Engineer: What surface does this nanobody cover?

Analyst: A patch of helices and adjoining loops on 7,8-dihydroneopterin aldolase from Gammaproteobacteria. All structures and binding outcomes here are computed, not measured.

Engineer: The target sequence is MTQDIVFIEALKVDTVIGVYEWEKTIQQTLQFDVEMRTDTRQAAQIDDLSKTVDYAEVADDIVSLAKENQVELIETVAEMVAKKVLADYPVESIKIKLRKLGAVASTKSVGVIIERNKHSYE

The starting binder is QVQLVESGGGVVQPGRSLRLSCAASGSISSLLTVGWYRQAPGKQRELVASINTVYGTTNYADSVKGRFTISRDNSKNTMYLQMNSLKPEDTAVYYCYAGGGNAKLLETKGAKVYWGQGTQVTVSS

Predicted structure:
């Protein structure tokens, strides 16, 4: 079991998200913090990107998922991201903190934190 | 970018079965929902069945529950609609779709949606 983490911090994406009709007419900013458990030692031993997580590609996938899927719940977005990353990258588990900035007037943000592994979508 | 091609439509007698197929050219794994809509003459396009791509959960219109079954074969990038116990009121053009929201995407503007060309299903005696 690896202790190593590859991470993405504060990735912002503007998209349509929410259950209310007014939300469906504007864009809102989602912010992702992602931690991906993976063994980084093999990649480091031979300096080989194919042996680790390409965080730039992961970030691009997150942006594409959030923009292509204009859904009501941020939970749905988080699940889609988790499933995609676990399927396409050498990631044992993923933790996602997804915030909806400015959604509730009296808060800094609201959001969800999920943790998933390869068995979560069997 | 994504193209959807339906097949399997036709003319059948009431009580018979048909199986529709929808082959995708391109990845639909990044889209939340795949499924089937239908449109009868003079009526609005209505949802028939859908699959949530995250957990594989299915949803059916009340009018087809117990008679129709949606499935997919990810290895062939193809989804199916098995239509049993067909009735005259099932007569419609059936459209395959893949989209970036829930099954109400036609009413929510801005979401990405891909449609097939449609295949005619006619149920008549």

Numbering runs sequentially along each chain, without an antibody scheme. True or false: S30Y with T53Y loosens binding.

Analyst: Binder Ser30, in CDR1, hydrogen-bonds to target Glu68 and Asn69, and Thr53, in CDR2, to target Lys83. False; predicted binding is roughly equal, so the baseline stays. The tyrosines add contacts with target Leu65, Met80 and Lys84, to no evident benefit.

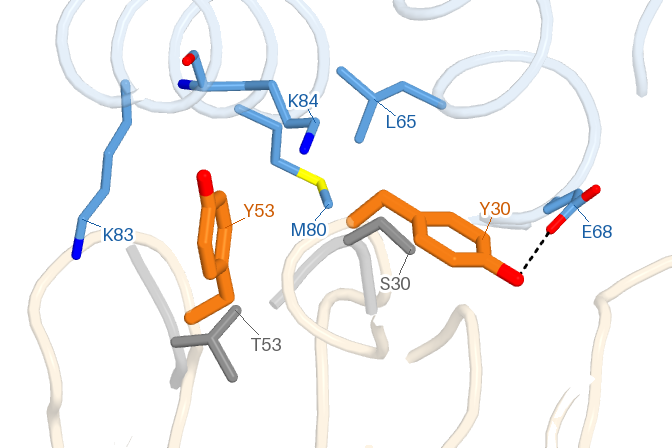
S30Y and T53Y near target Leu65, Glu68, Met80, Lys83 and Lys84, with old side chains gray, new ones orange and target residues blue. Here and below, any dashes link polar atoms that lie close in one sampled model; only those that persist from model to model count as bonds in the text.

Engineer: Would ordering E107G give me a better binder?

Analyst: Binder Glu107, in CDR3, has no lasting target contact. No, an equivalent one is predicted, so it isn't kept. Glycine makes none either.

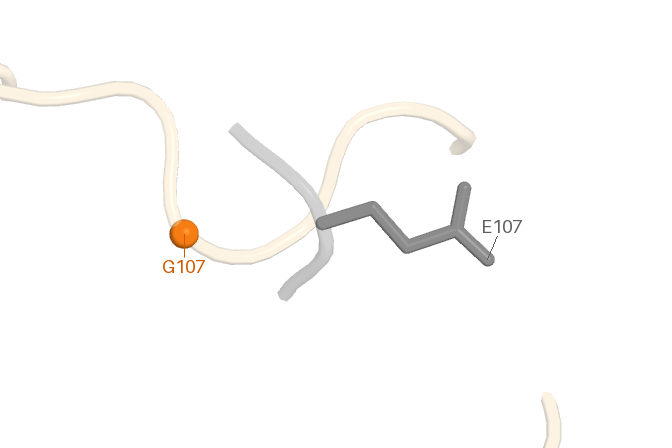
E107G, with the old binder overlaid on the new pose and no target residue close enough to draw.

Engineer: Would G100Y mature affinity?

Analyst: Binder Gly100, in CDR3, shares a backbone-to-backbone hydrogen bond with target Gln70. No, predicted affinity erodes sharply. No reliable pose emerges; perhaps the ring doesn't fit.

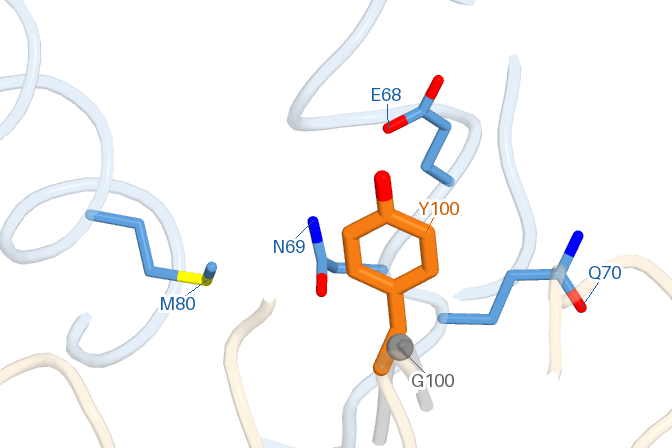
G100Y overlaid on the earlier pose, near target Glu68, Asn69, Gln70 and Met80.

Engineer: Gain, loss or no change from L31Y with T53Y?

Analyst: Binder Leu31 grazes target Glu68, Asn69 and Met80; Thr53's backbone bonds to target Lys83. A predicted gain, and the new baseline. Tyr31 still only grazes, while Tyr53 lies against target Lys83 and bonds to Lys84's backbone. Binder Ser29 and Tyr114 gain hydrogen bonds as Gly100 and Ala111 lose theirs. Neither mutation earns sole credit.

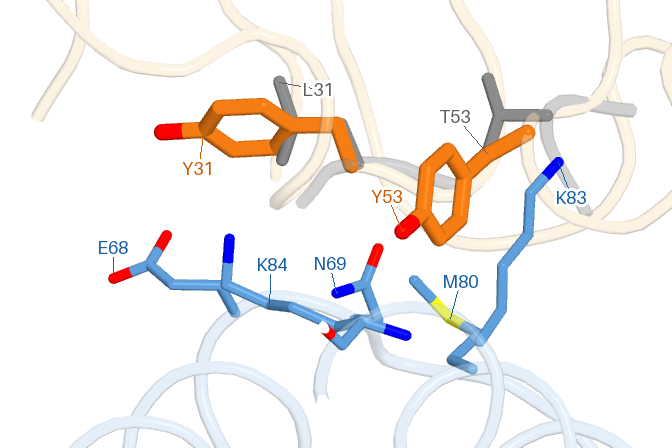
L31Y and T53Y near target Glu68, Asn69, Met80, Lys83 and Lys84.

Engineer: How do S30Y and V54I together alter the interaction?

Analyst: Binder Ser30 now has just its backbone bond to target Asn69; Val54 rests against target Glu79, Met80 and Tyr121. The modelled interaction is enhanced, and both carry forward. Ile54 keeps valine's contacts, while Tyr30 hydrogen-bonds to target Asp61 and covers Ser64, Leu65 and Lys84. That reach plausibly helps, though isoleucine may contribute.

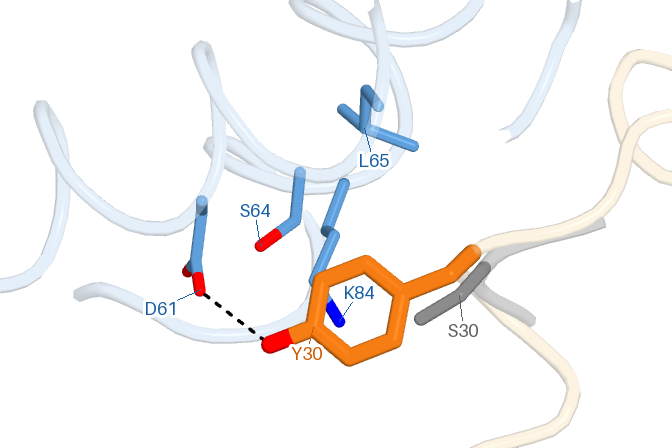
S30Y near target Asp61, Ser64, Leu65 and Lys84.

Engineer: Would Y53N with Y55L be a gain or a loss?

Analyst: Binder Tyr53 leans on target Lys83 and Lys84, and Tyr55 on target Tyr121. A large predicted loss. Asn53 retains only the backbone bond, and Leu55 merely brushes target Lys83. Losing the rings' broad surfaces probably hurts.

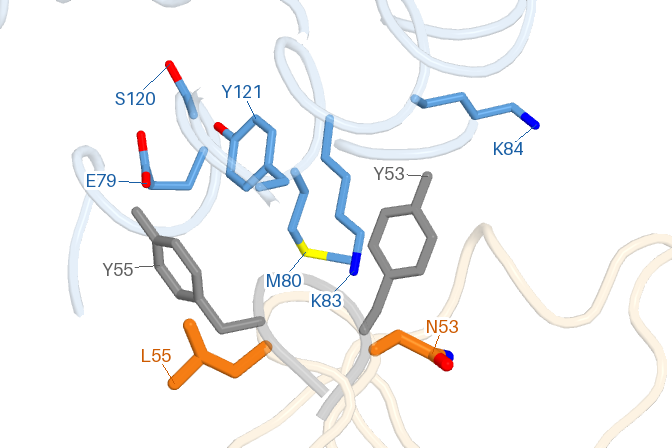
Y53N and Y55L near target Lys83, Lys84 and Tyr121.

Engineer: True or false: the G101D mutant binds less tightly than the baseline.

Analyst: Binder Gly101, in CDR3, skims target Val71. False; predicted binding is about equal, and glycine stays. The aspartate finds no stable partner.

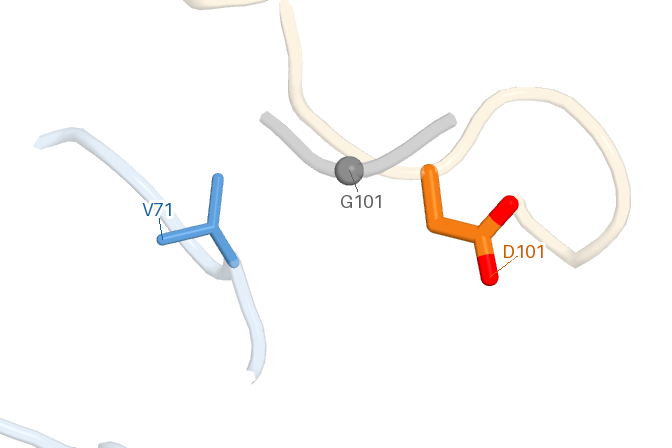
G101D near target Val71.

Engineer: Would Y30A with L32P give me a better binder?

Analyst: Binder Tyr30 bridges target Asp61 and Lys84; Leu32 touches target Thr76 and Met80, its backbone bonding to Asn69. No, a far worse one is predicted, without a dependable pose. Alanine lacks the ring and proline the backbone amide hydrogen, so either could be responsible.

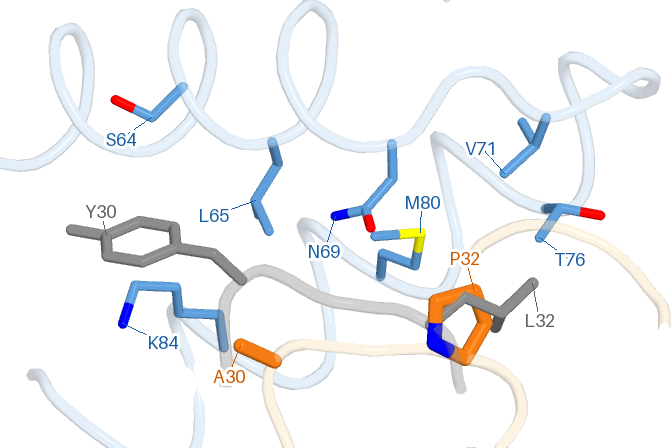
Y30A and L32P near target Leu65, Asn69, Thr76, Met80 and Lys84.

Engineer: Would I54F with Y55M count as affinity-maturing?

Analyst: Binder Ile54 and Tyr55 both meet target Tyr121. No, computed affinity falls steeply. Phe54 trades that contact for target Thr76, and Met55 holds nothing steadily. Letting go of Tyr121 is a likely cause.

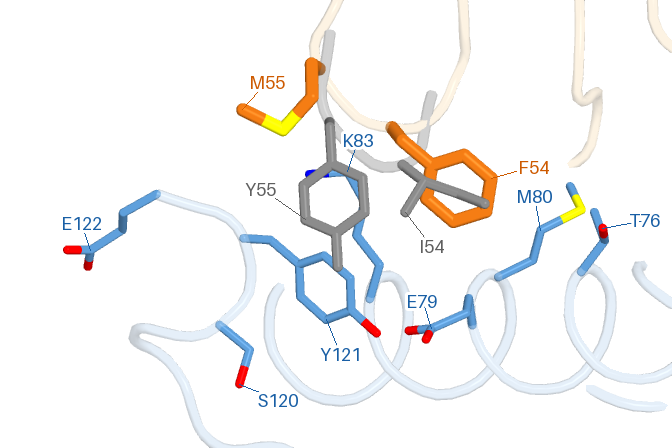
I54F and Y55M near target Thr76, Glu79, Met80 and Tyr121.

Engineer: Gain, loss or no change from I54E with G99L?

Analyst: Binder Ile54 sits against target Glu79, Met80 and Tyr121; Gly99, in CDR3, grazes target Asn69. A large predicted loss. The pose changes, with Glu54 brushing target Ser106 and Leu99 against target Trp22. Repulsion from Glu79 or leucine's bulk might displace the binder.

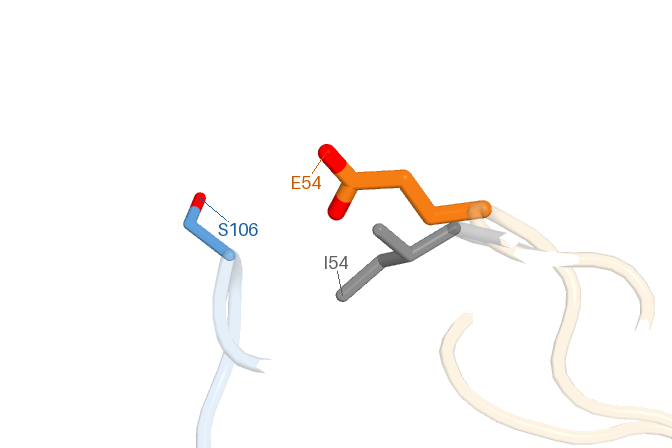
I54E near target Ser106, with the old binder overlaid on the new pose.

Engineer: How do Y30S and Y53T together alter the interaction?

Analyst: Both binder tyrosines touch target Lys84, with Tyr30 also reaching Asp61 and Tyr53 reaching Lys83. The modelled interaction is diminished. The restored residues keep only their backbone bonds, suggesting that one or both rings matter.

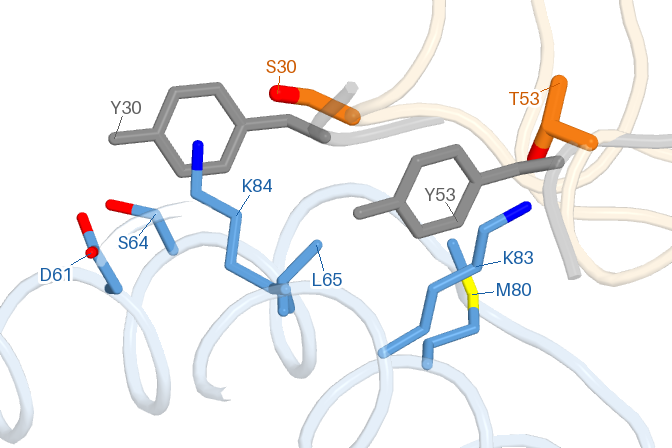
Y30S and Y53T near target Asp61, Leu65, Lys83 and Lys84.

Engineer: Would S27R with Y30S be a gain or a loss?

Analyst: Binder Ser27, in CDR1, hardly reaches target Lys84, which Tyr30 lies against. A predicted loss. Arg27 puts positive charge beside that lysine, and Ser30 gives up the ring's contacts. Either could cost binding.

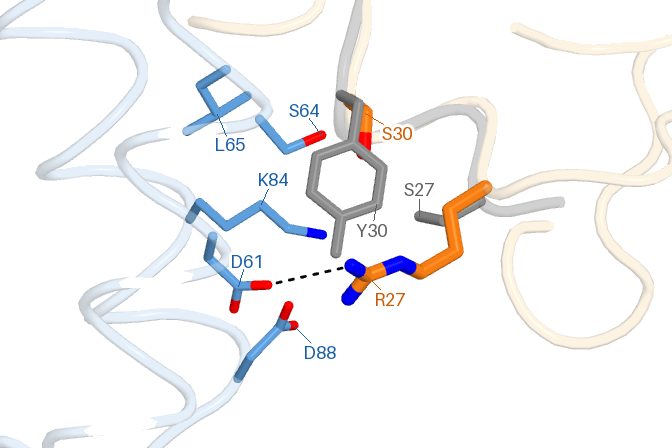
S27R and Y30S near target Asp61, Leu65, Lys84 and Asp88.

Engineer: True or false: the T108R mutant binds less tightly than the baseline.

Analyst: Binder Thr108, in CDR3, only skims target Lys24. False; it is predicted to bind more tightly and becomes the baseline. Arg108 forms a salt bridge with target Glu21 and lies along Lys24. Its length and charge apparently outweigh binder Lys112's lost bond to target Gln70.

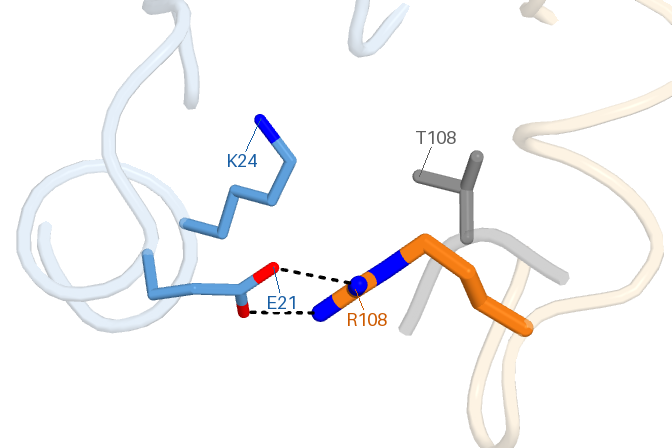
T108R near target Glu21 and Lys24.

Engineer: Would ordering G110H give me a better binder?

Analyst: Binder Gly110, in CDR3, now has no persistent target contact. No, a worse one is expected. His110 hydrogen-bonds to target Glu21 and touches Lys24, which doesn't explain the decline. Shifts elsewhere might, including binder Tyr53 leaving target Met80 and binder Leu105 leaving target Glu72.

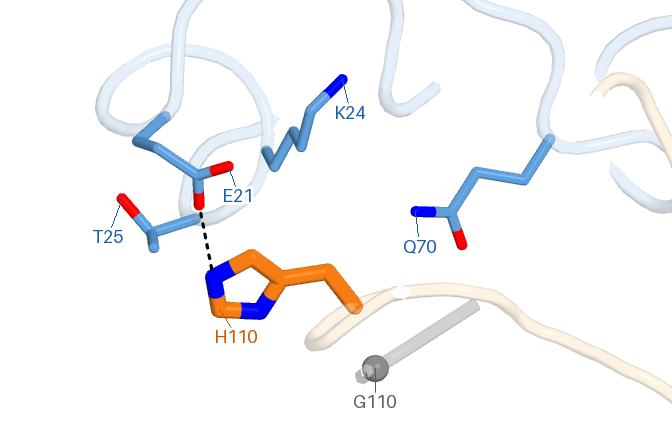
G110H near target Glu21, Lys24, Thr25 and Gln70, with the old binder overlaid on the new pose.

Engineer: Would Y30H mature affinity?

Analyst: Binder Tyr30 bonds to target Asp61 and covers it along with Ser64, Leu65 and Lys84. No, predicted affinity erodes. His30 keeps the hydrogen bonds but no longer rests against Asp61 or Ser64, so tyrosine's larger surface probably counts.

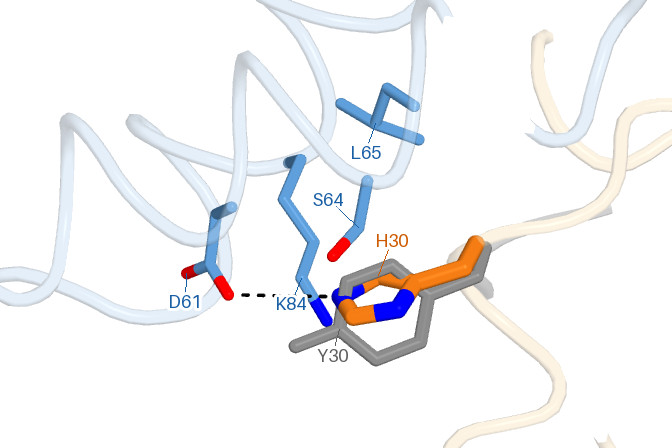
Y30H near target Asp61, Ser64, Leu65 and Lys84.

Engineer: Which design is best overall?

Analyst: The one carrying S30Y, L31Y, T53Y, V54I and T108R. It is predicted to bind far better than the start, with moderate confidence in its interface.

Its sequence is QVQLVESGGGVVQPGRSLRLSCAASGSISYYLTVGWYRQAPGKQRELVASINYIYGTTNYADSVKGRFTISRDNSKNTMYLQMNSLKPEDTAVYYCYAGGGNAKLLERKGAKVYWGQGTQVTVSS

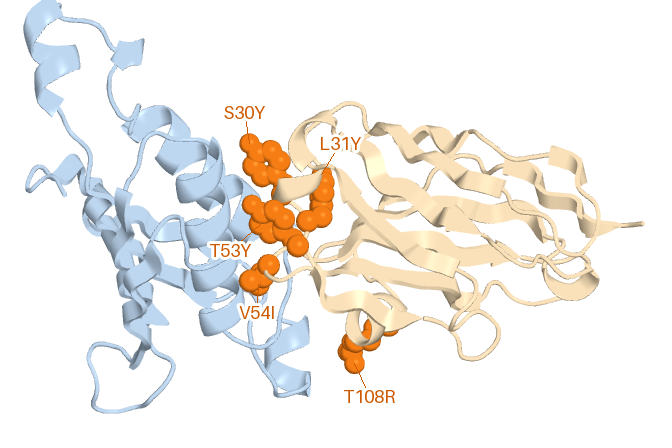
The final complex, with the target pale blue, the binder pale orange and side chains that differ from the start as orange spheres.

Engineer: So what does this target want from a binder?

Analyst: The predictions favor tyrosine at binder position 30, spanning target Asp61, Leu65 and Lys84, and arginine at 108, reaching target Glu21. From paired mutations, they less certainly favor tyrosine at 53 along target Lys83 and Lys84, a branched hydrophobic residue at 54 and tyrosine at 55 against target Tyr121, and leucine at 32 over target Met80. Binder Tyr31, Lys112 and Tyr114 gather around target Glu68.

They disfavor shrinking binder Tyr30 or putting rings in place of Gly100 or Gly110. Proline at 32, glutamate at 54, leucine at 99 and arginine at 27 are also suspect, though each appears only alongside another mutation.